Client: An exposed phenylalanine sits on a strand of my target, the CdiI C-terminal domain-containing protein from Actinokineospora bangkokensis. How does my nanobody meet it?

The target: MSTAHWQPQDYRNSWALALRELLAAEVVDSCLVTSITEPAMSNFISCWPLYRRGEKVHVQEALIFLDVLEVPFDEHRPWLSVRPRRTVSEDGLAISEWVTSVGDVREFARTLGTAEGGEVDDGLREDLRG

The starting nanobody: QVQLQESGGGLVQPGGSLRLSCAASGSTLRPVAMGWYRQVPGKERELVATIQSNGYTSFADSARGRFTISRGNAKNTVYLQMNNLKPEDTAVYYCWSLYLSGGFYQTWGQGTQVTVSS

Consultant: That is target F65, numbering each chain sequentially rather than by an antibody scheme. Binder L47, T50 and W96 surround it, while CDR2 reaches target L63 and R83, and CDR3 covers target F44. All structures and binding changes here are computed predictions, not laboratory measurements.

Client: What does T57->L do in CDR2?

Consultant: T57 hydrogen-bonds to target E90 and, through its backbone, to target R83. Predicted affinity rises, so L57 enters the running best. Leucine keeps the backbone bond and rests against target D91, while binder Y56 gains contacts with target Q60 and A62. These gains may outweigh the lost bond.

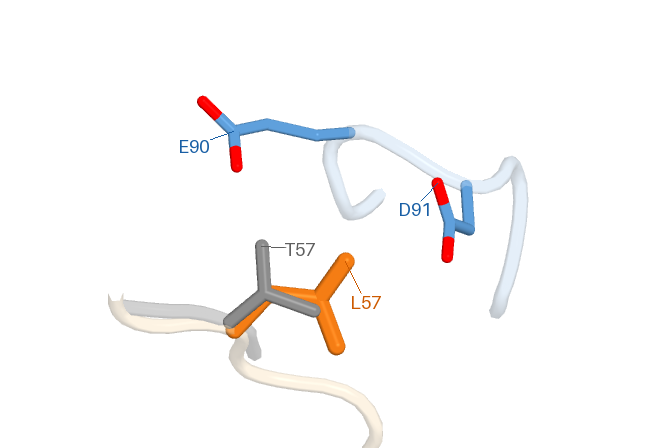
T57->L beside target E90 and D91, with the old side chain gray, the new one orange and target residues blue. Throughout, dashed lines are the polar contacts of just the one model drawn; the text goes by what most predictions agree on, which may be fewer bonds.

Client: And N54->L with Y56->Q?

Consultant: N54 bonds to the backbone of target E61; Y56 bonds to target Q60 and lies against A62, R83 and I95. The variant ranks far lower and has no reliable pose. Losing polar bonds and a broad ring together may be responsible.

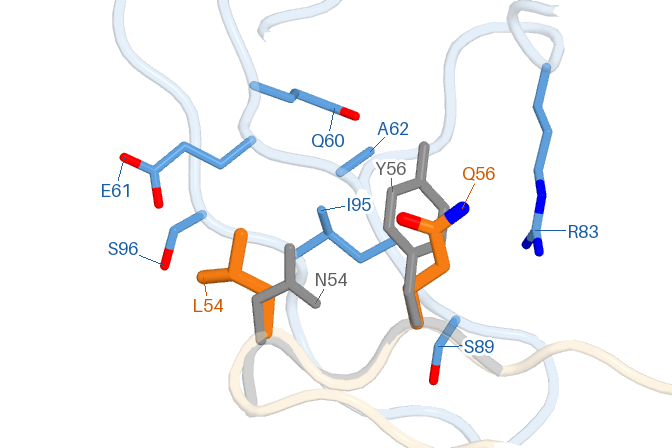
N54->L and Y56->Q laid onto the earlier pose, near target Q60, E61, R83 and I95.

Client: What about F104->L in CDR3?

Consultant: F104 covers target S35, F44 and S46. Predicted affinity falls, and the binder's placement becomes uncertain. Leucine is still hydrophobic, so this patch probably prefers a larger, flat ring.

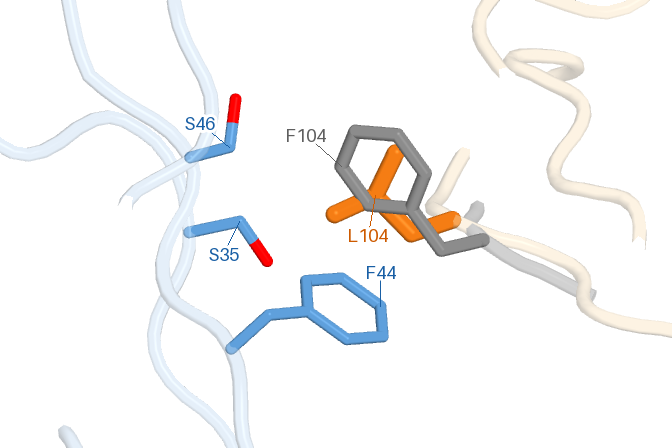
F104->L beside target S35, F44 and S46.

Client: How does Q106->E fare?

Consultant: Q106, in CDR3, only grazes target N43 and F44. The replacement is computed to be favorable and is kept. Glutamate makes no consistent target contact, so the contacts do not explain the gain.

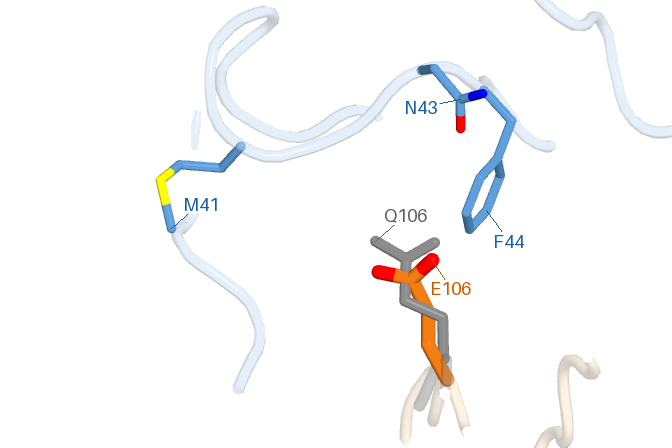
Q106->E near target M41, N43 and F44.

Client: Suppose T50->S, L57->Q, W96->F and L98->W come together?

Consultant: T50 touches target F65, and L57 meets target R83, E90 and D91. W96 and L98 both lean on target F44, with W96 also on target F65. This is a much poorer predicted binder, without a dependable pose. Resizing the side chains around both phenylalanines may spoil the fit, though no single replacement can be blamed.

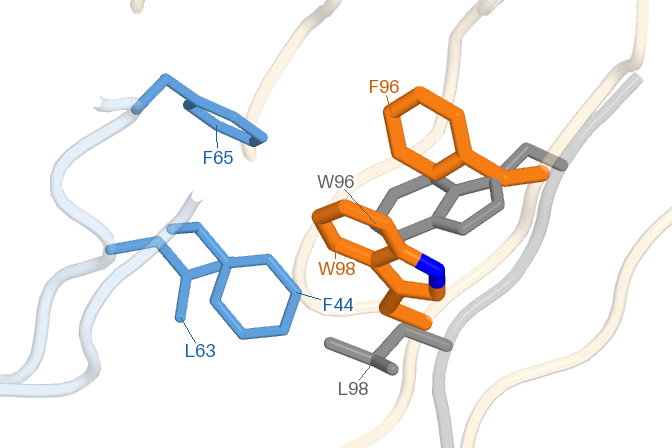
L98->W and W96->F beside target F44, L63 and F65.

Client: What of Q52->E with L100->R?

Consultant: Q52, in CDR2, bonds to the backbone of target L63 and touches L63 and F65; L100, in CDR3, has no regular partner. The pair ranks higher and joins the running best. E52 keeps the bond, and R100 brushes target S46 and E61. Binder S58 and L98 gain packing on target F65 and L63 respectively, while binder Y56 loses target Q60, A62 and I95. The binder may settle better along the strand, but the credit cannot be divided.

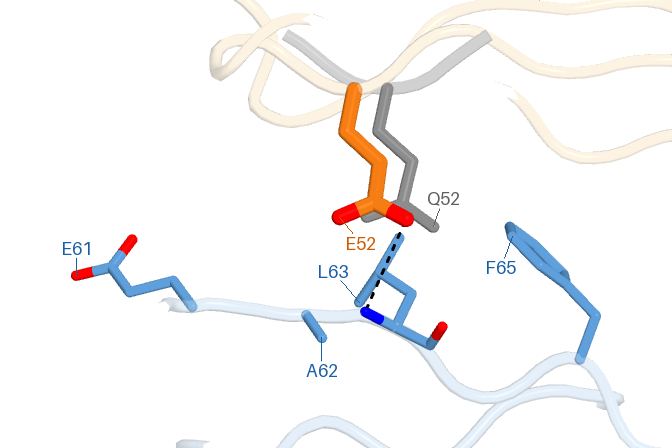
Q52->E beside target E61, A62, L63 and F65.

Client: And F59->Y with W96->L?

Consultant: F59, in CDR2, skims target V68 and E90, while W96 spans target F44 and F65. Predicted affinity falls. Y59 adds a hydrogen bond to target D91, but L96 retains only target F44. Losing tryptophan's reach across both rings plausibly costs more than the new contacts return.

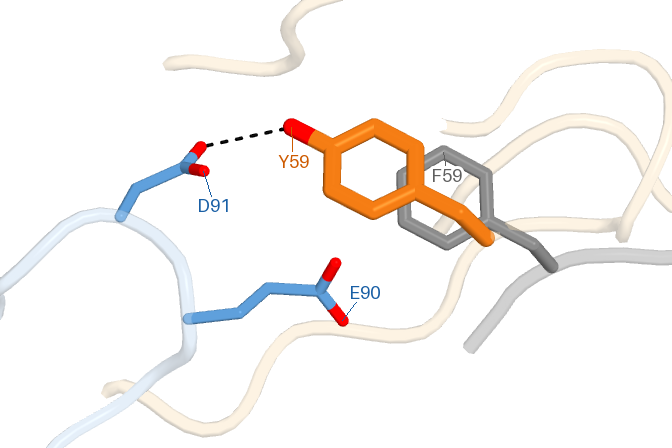
F59->Y beside target E90 and D91.

Client: What happens with E52->V alone?

Consultant: E52 lies against target L63 and bonds to its backbone. The replacement is computed to be strongly unfavorable. Valine preserves the packing, but its side chain cannot hydrogen-bond, which suggests that this stretch of target backbone needs a polar partner.

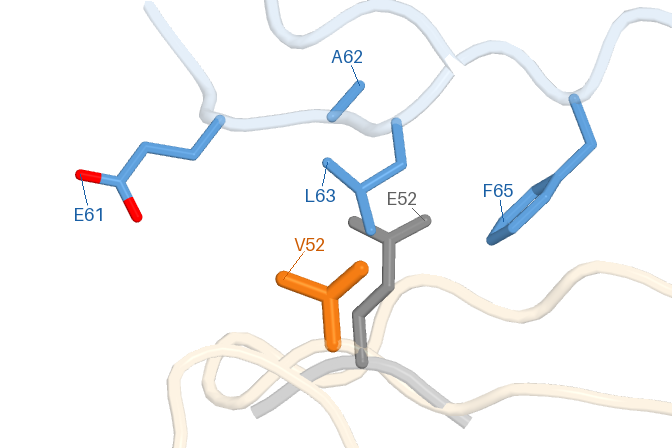
E52->V near target E61, A62, L63 and F65.

Client: How about T50->S, E52->L, Y56->E and F59->L?

Consultant: T50 meets target F65, E52 bonds to target L63, Y56 rests on target R83 and R86, and F59 lightly touches target V68 and E90. The combination ranks lower. S50 retains its contact, E56 shifts to target I95, and L59 meets target E90. L52 touches target A62 and L63 without the backbone bond, again a likely cost, though not isolated here.

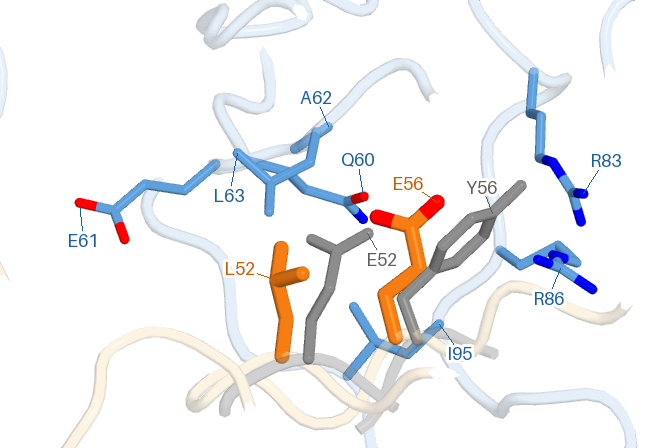
Y56->E and E52->L among target A62, L63, R83, R86 and I95.

Client: What do V32->I and F59->K bring?

Consultant: V32, in CDR1, has no persistent target contact, and F59 hardly reaches target V68 and E90. The result is a better predicted binder, and both replacements carry forward. K59 forms salt bridges with target E90 and D91, and binder N54 gains a backbone bond with target S96. Since I32 stays off the interface, matching the acidic loop's charge is the likelier explanation, although the trial does not separate the two.

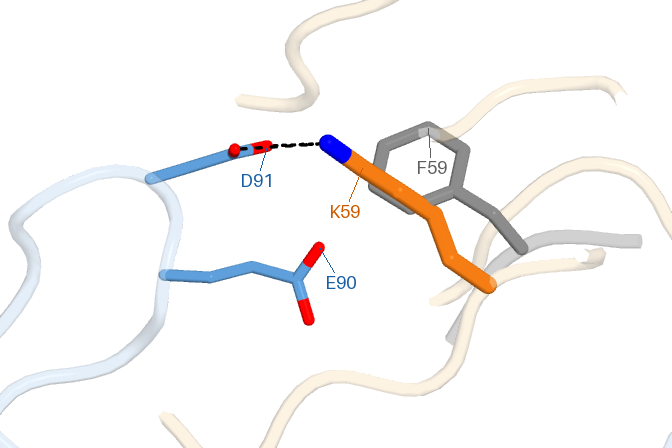
F59->K beside target E90 and D91.

Client: And E52->H with N54->Y?

Consultant: E52 bonds to the target backbone at L63, and N54 does so at target E61 and S96. Predicted affinity is about unchanged, so the running best stands. H52 lies against target E61 and A62, while Y54 touches target E61 and keeps the backbone pairing with S96. Binder S58 now bonds to the backbone of target L63, perhaps covering for the missing glutamate.

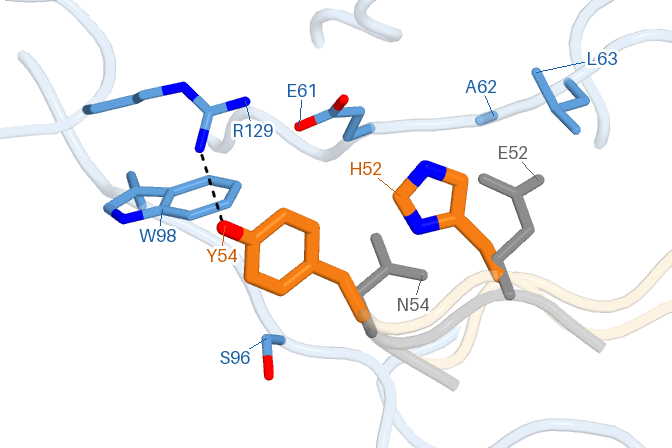
N54->Y and E52->H near target E61, A62, L63 and S96.

Client: What about L57->N with F104->L?

Consultant: L57 lines target S89, E90 and D91 and bonds to R83; F104 sits over target S35, F44 and S46. This is a poorer predicted binder. N57 finds hydrogen bonds to target S89 and D91, but L104 scarcely reaches its patch. F104->L is unfavorable alone, so it may account for the drop.

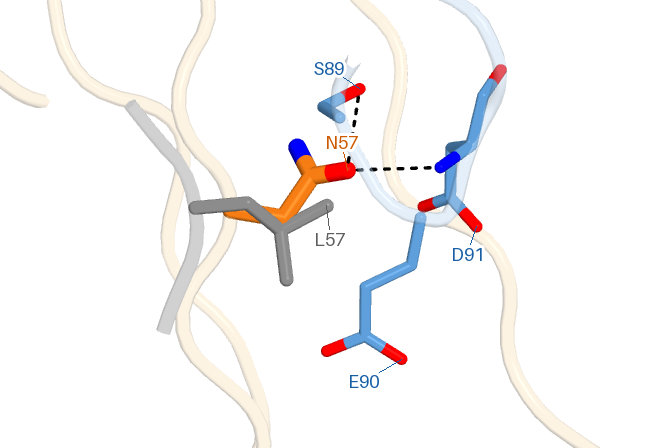
L57->N beside target S89, E90 and D91.

Client: How do N54->D, S58->G, L98->Y and E106->D fare?

Consultant: N54 bonds to target E61 and S96, S58 touches target F65, L98 contacts target F44 and L63, and E106 grazes target N43 and F44. Predicted affinity falls sharply, leaving no trustworthy pose. An acid near target E61, a flexible glycine or a crowded tyrosine could each contribute.

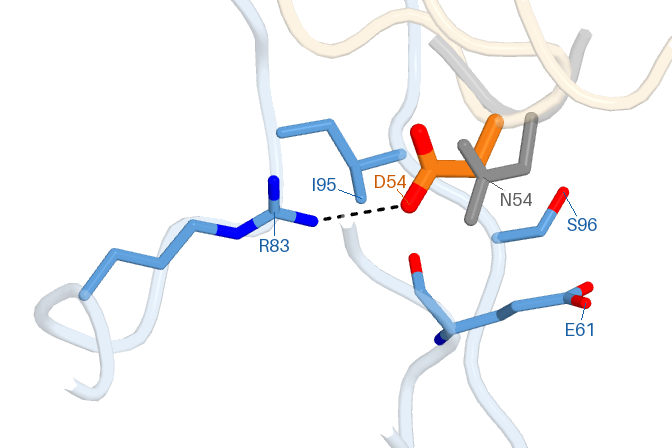
N54->D among target E61, R83, I95 and S96.

Client: And T50->V, I51->L, Y56->R and K59->R, all in CDR2?

Consultant: T50 touches target F65, I51 touches target L93, Y56 engages target A62 and R83, and K59 pairs with target E90 and D91. The set ranks higher and becomes the running best. V50, L51 and R59 keep those partners. R56 bonds to target Q60 and lies along A62 and I95, despite the nearby positive charge of target R83. Binder L57 loses its loop packing. Arginine's reach or valine's greasier surface may help, but neither is isolated.

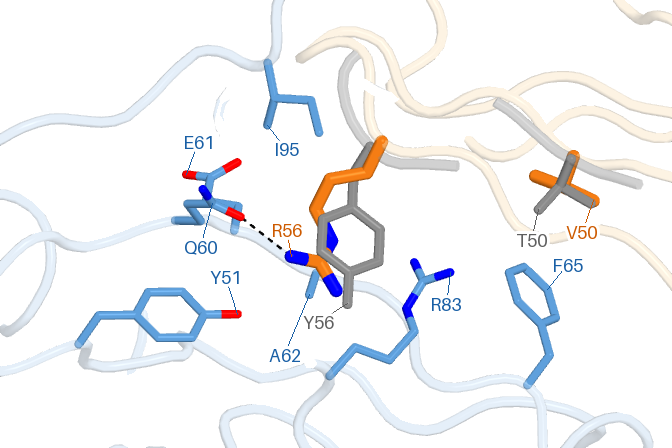
Y56->R and T50->V among target Q60, A62, F65, R83 and I95.

Client: What does E106->V do?

Consultant: E106 now rests against target F44. The variant ranks about level and is not kept. Valine makes only glancing contact there, suggesting that this packing contributes little.

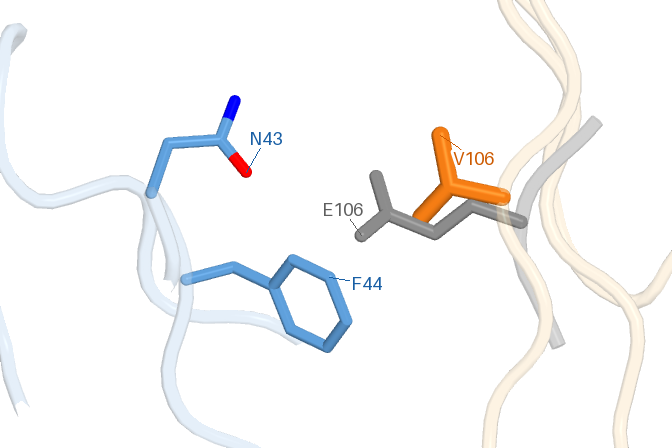
E106->V beside target N43 and F44.

Client: And E106->D?

Consultant: Starting from the same contact with target F44, predicted affinity holds roughly steady, and E106 stays. The shorter aspartate has no lasting target contact. With valine also tolerated, neither length nor charge seems critical here.

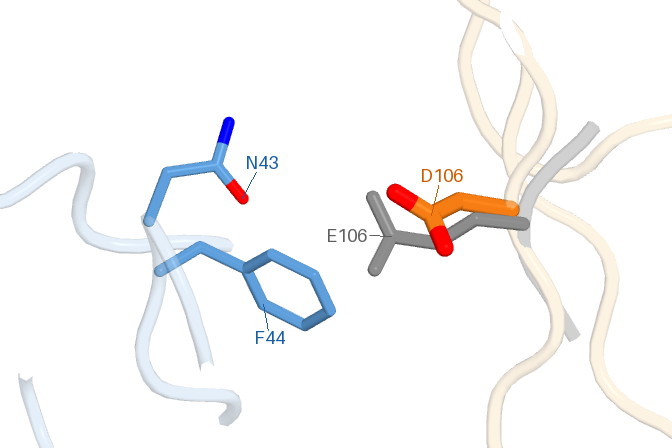
E106->D beside target N43 and F44.

Client: What about A33->K, V50->T, G55->N and S58->T?

Consultant: A33, in CDR1, just reaches target L63; V50 and S58 touch target F65; G55 skims target S89, L93, A94 and I95. The set is computed to be highly unfavorable. K33 meets target L63, both threonines retain target F65, and N55 touches target L93 and bonds to the backbone of A94. However, binder L51 loses target L93, and binder F104 loses target F44. Enlarging small residues may displace useful packing, though the cause is unresolved.

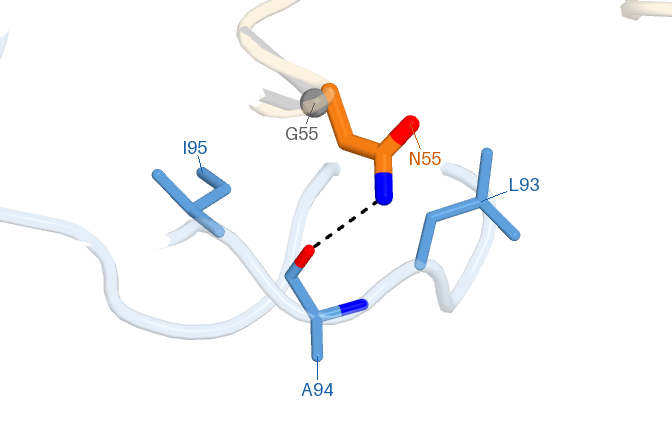
G55->N beside target L93, A94 and I95.

Client: Which design is best overall?

Consultant: The one carrying V32->I, T50->V, I51->L, Q52->E, Y56->R, T57->L, F59->R, L100->R and Q106->E. It ranks far higher than the start, and its interface is predicted with confidence.

Its sequence: QVQLQESGGGLVQPGGSLRLSCAASGSTLRPIAMGWYRQVPGKERELVAVLESNGRLSRADSARGRFTISRGNAKNTVYLQMNNLKPEDTAVYYCWSLYRSGGFYETWGQGTQVTVSS

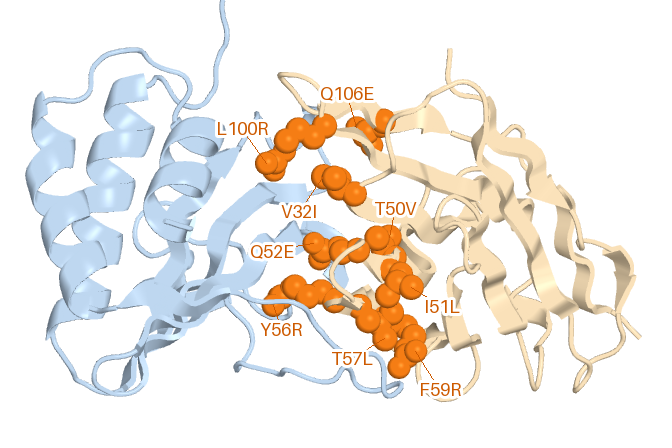
The whole final complex, with the target pale blue, the binder pale orange and side chains that differ from the start as orange spheres.

Client: So what does this target want from a binder?

Consultant: The predictions favor hydrophobic cover over target F44, L63 and F65. Binder W96 spans both rings, supported by L47, V50 and L98, and an aromatic F104 does better than leucine.

They also favor polar partners for the target's backbone, supplied by binder E52 at target L63 and binder N54 at target E61 and S96. Lysine or arginine at binder position 59 suits target E90 and D91, although that evidence comes from combined replacements. In the binder, position 56 accommodates tyrosine or arginine, both able to pack and hydrogen-bond, position 57 prefers leucine to threonine, and position 106 is fairly permissive.

The predictions argue against shrinking the binder's CDR3 aromatics or leaving the backbone of target L63 unpartnered and, less certainly, against adding bulk at binder A33 and G55.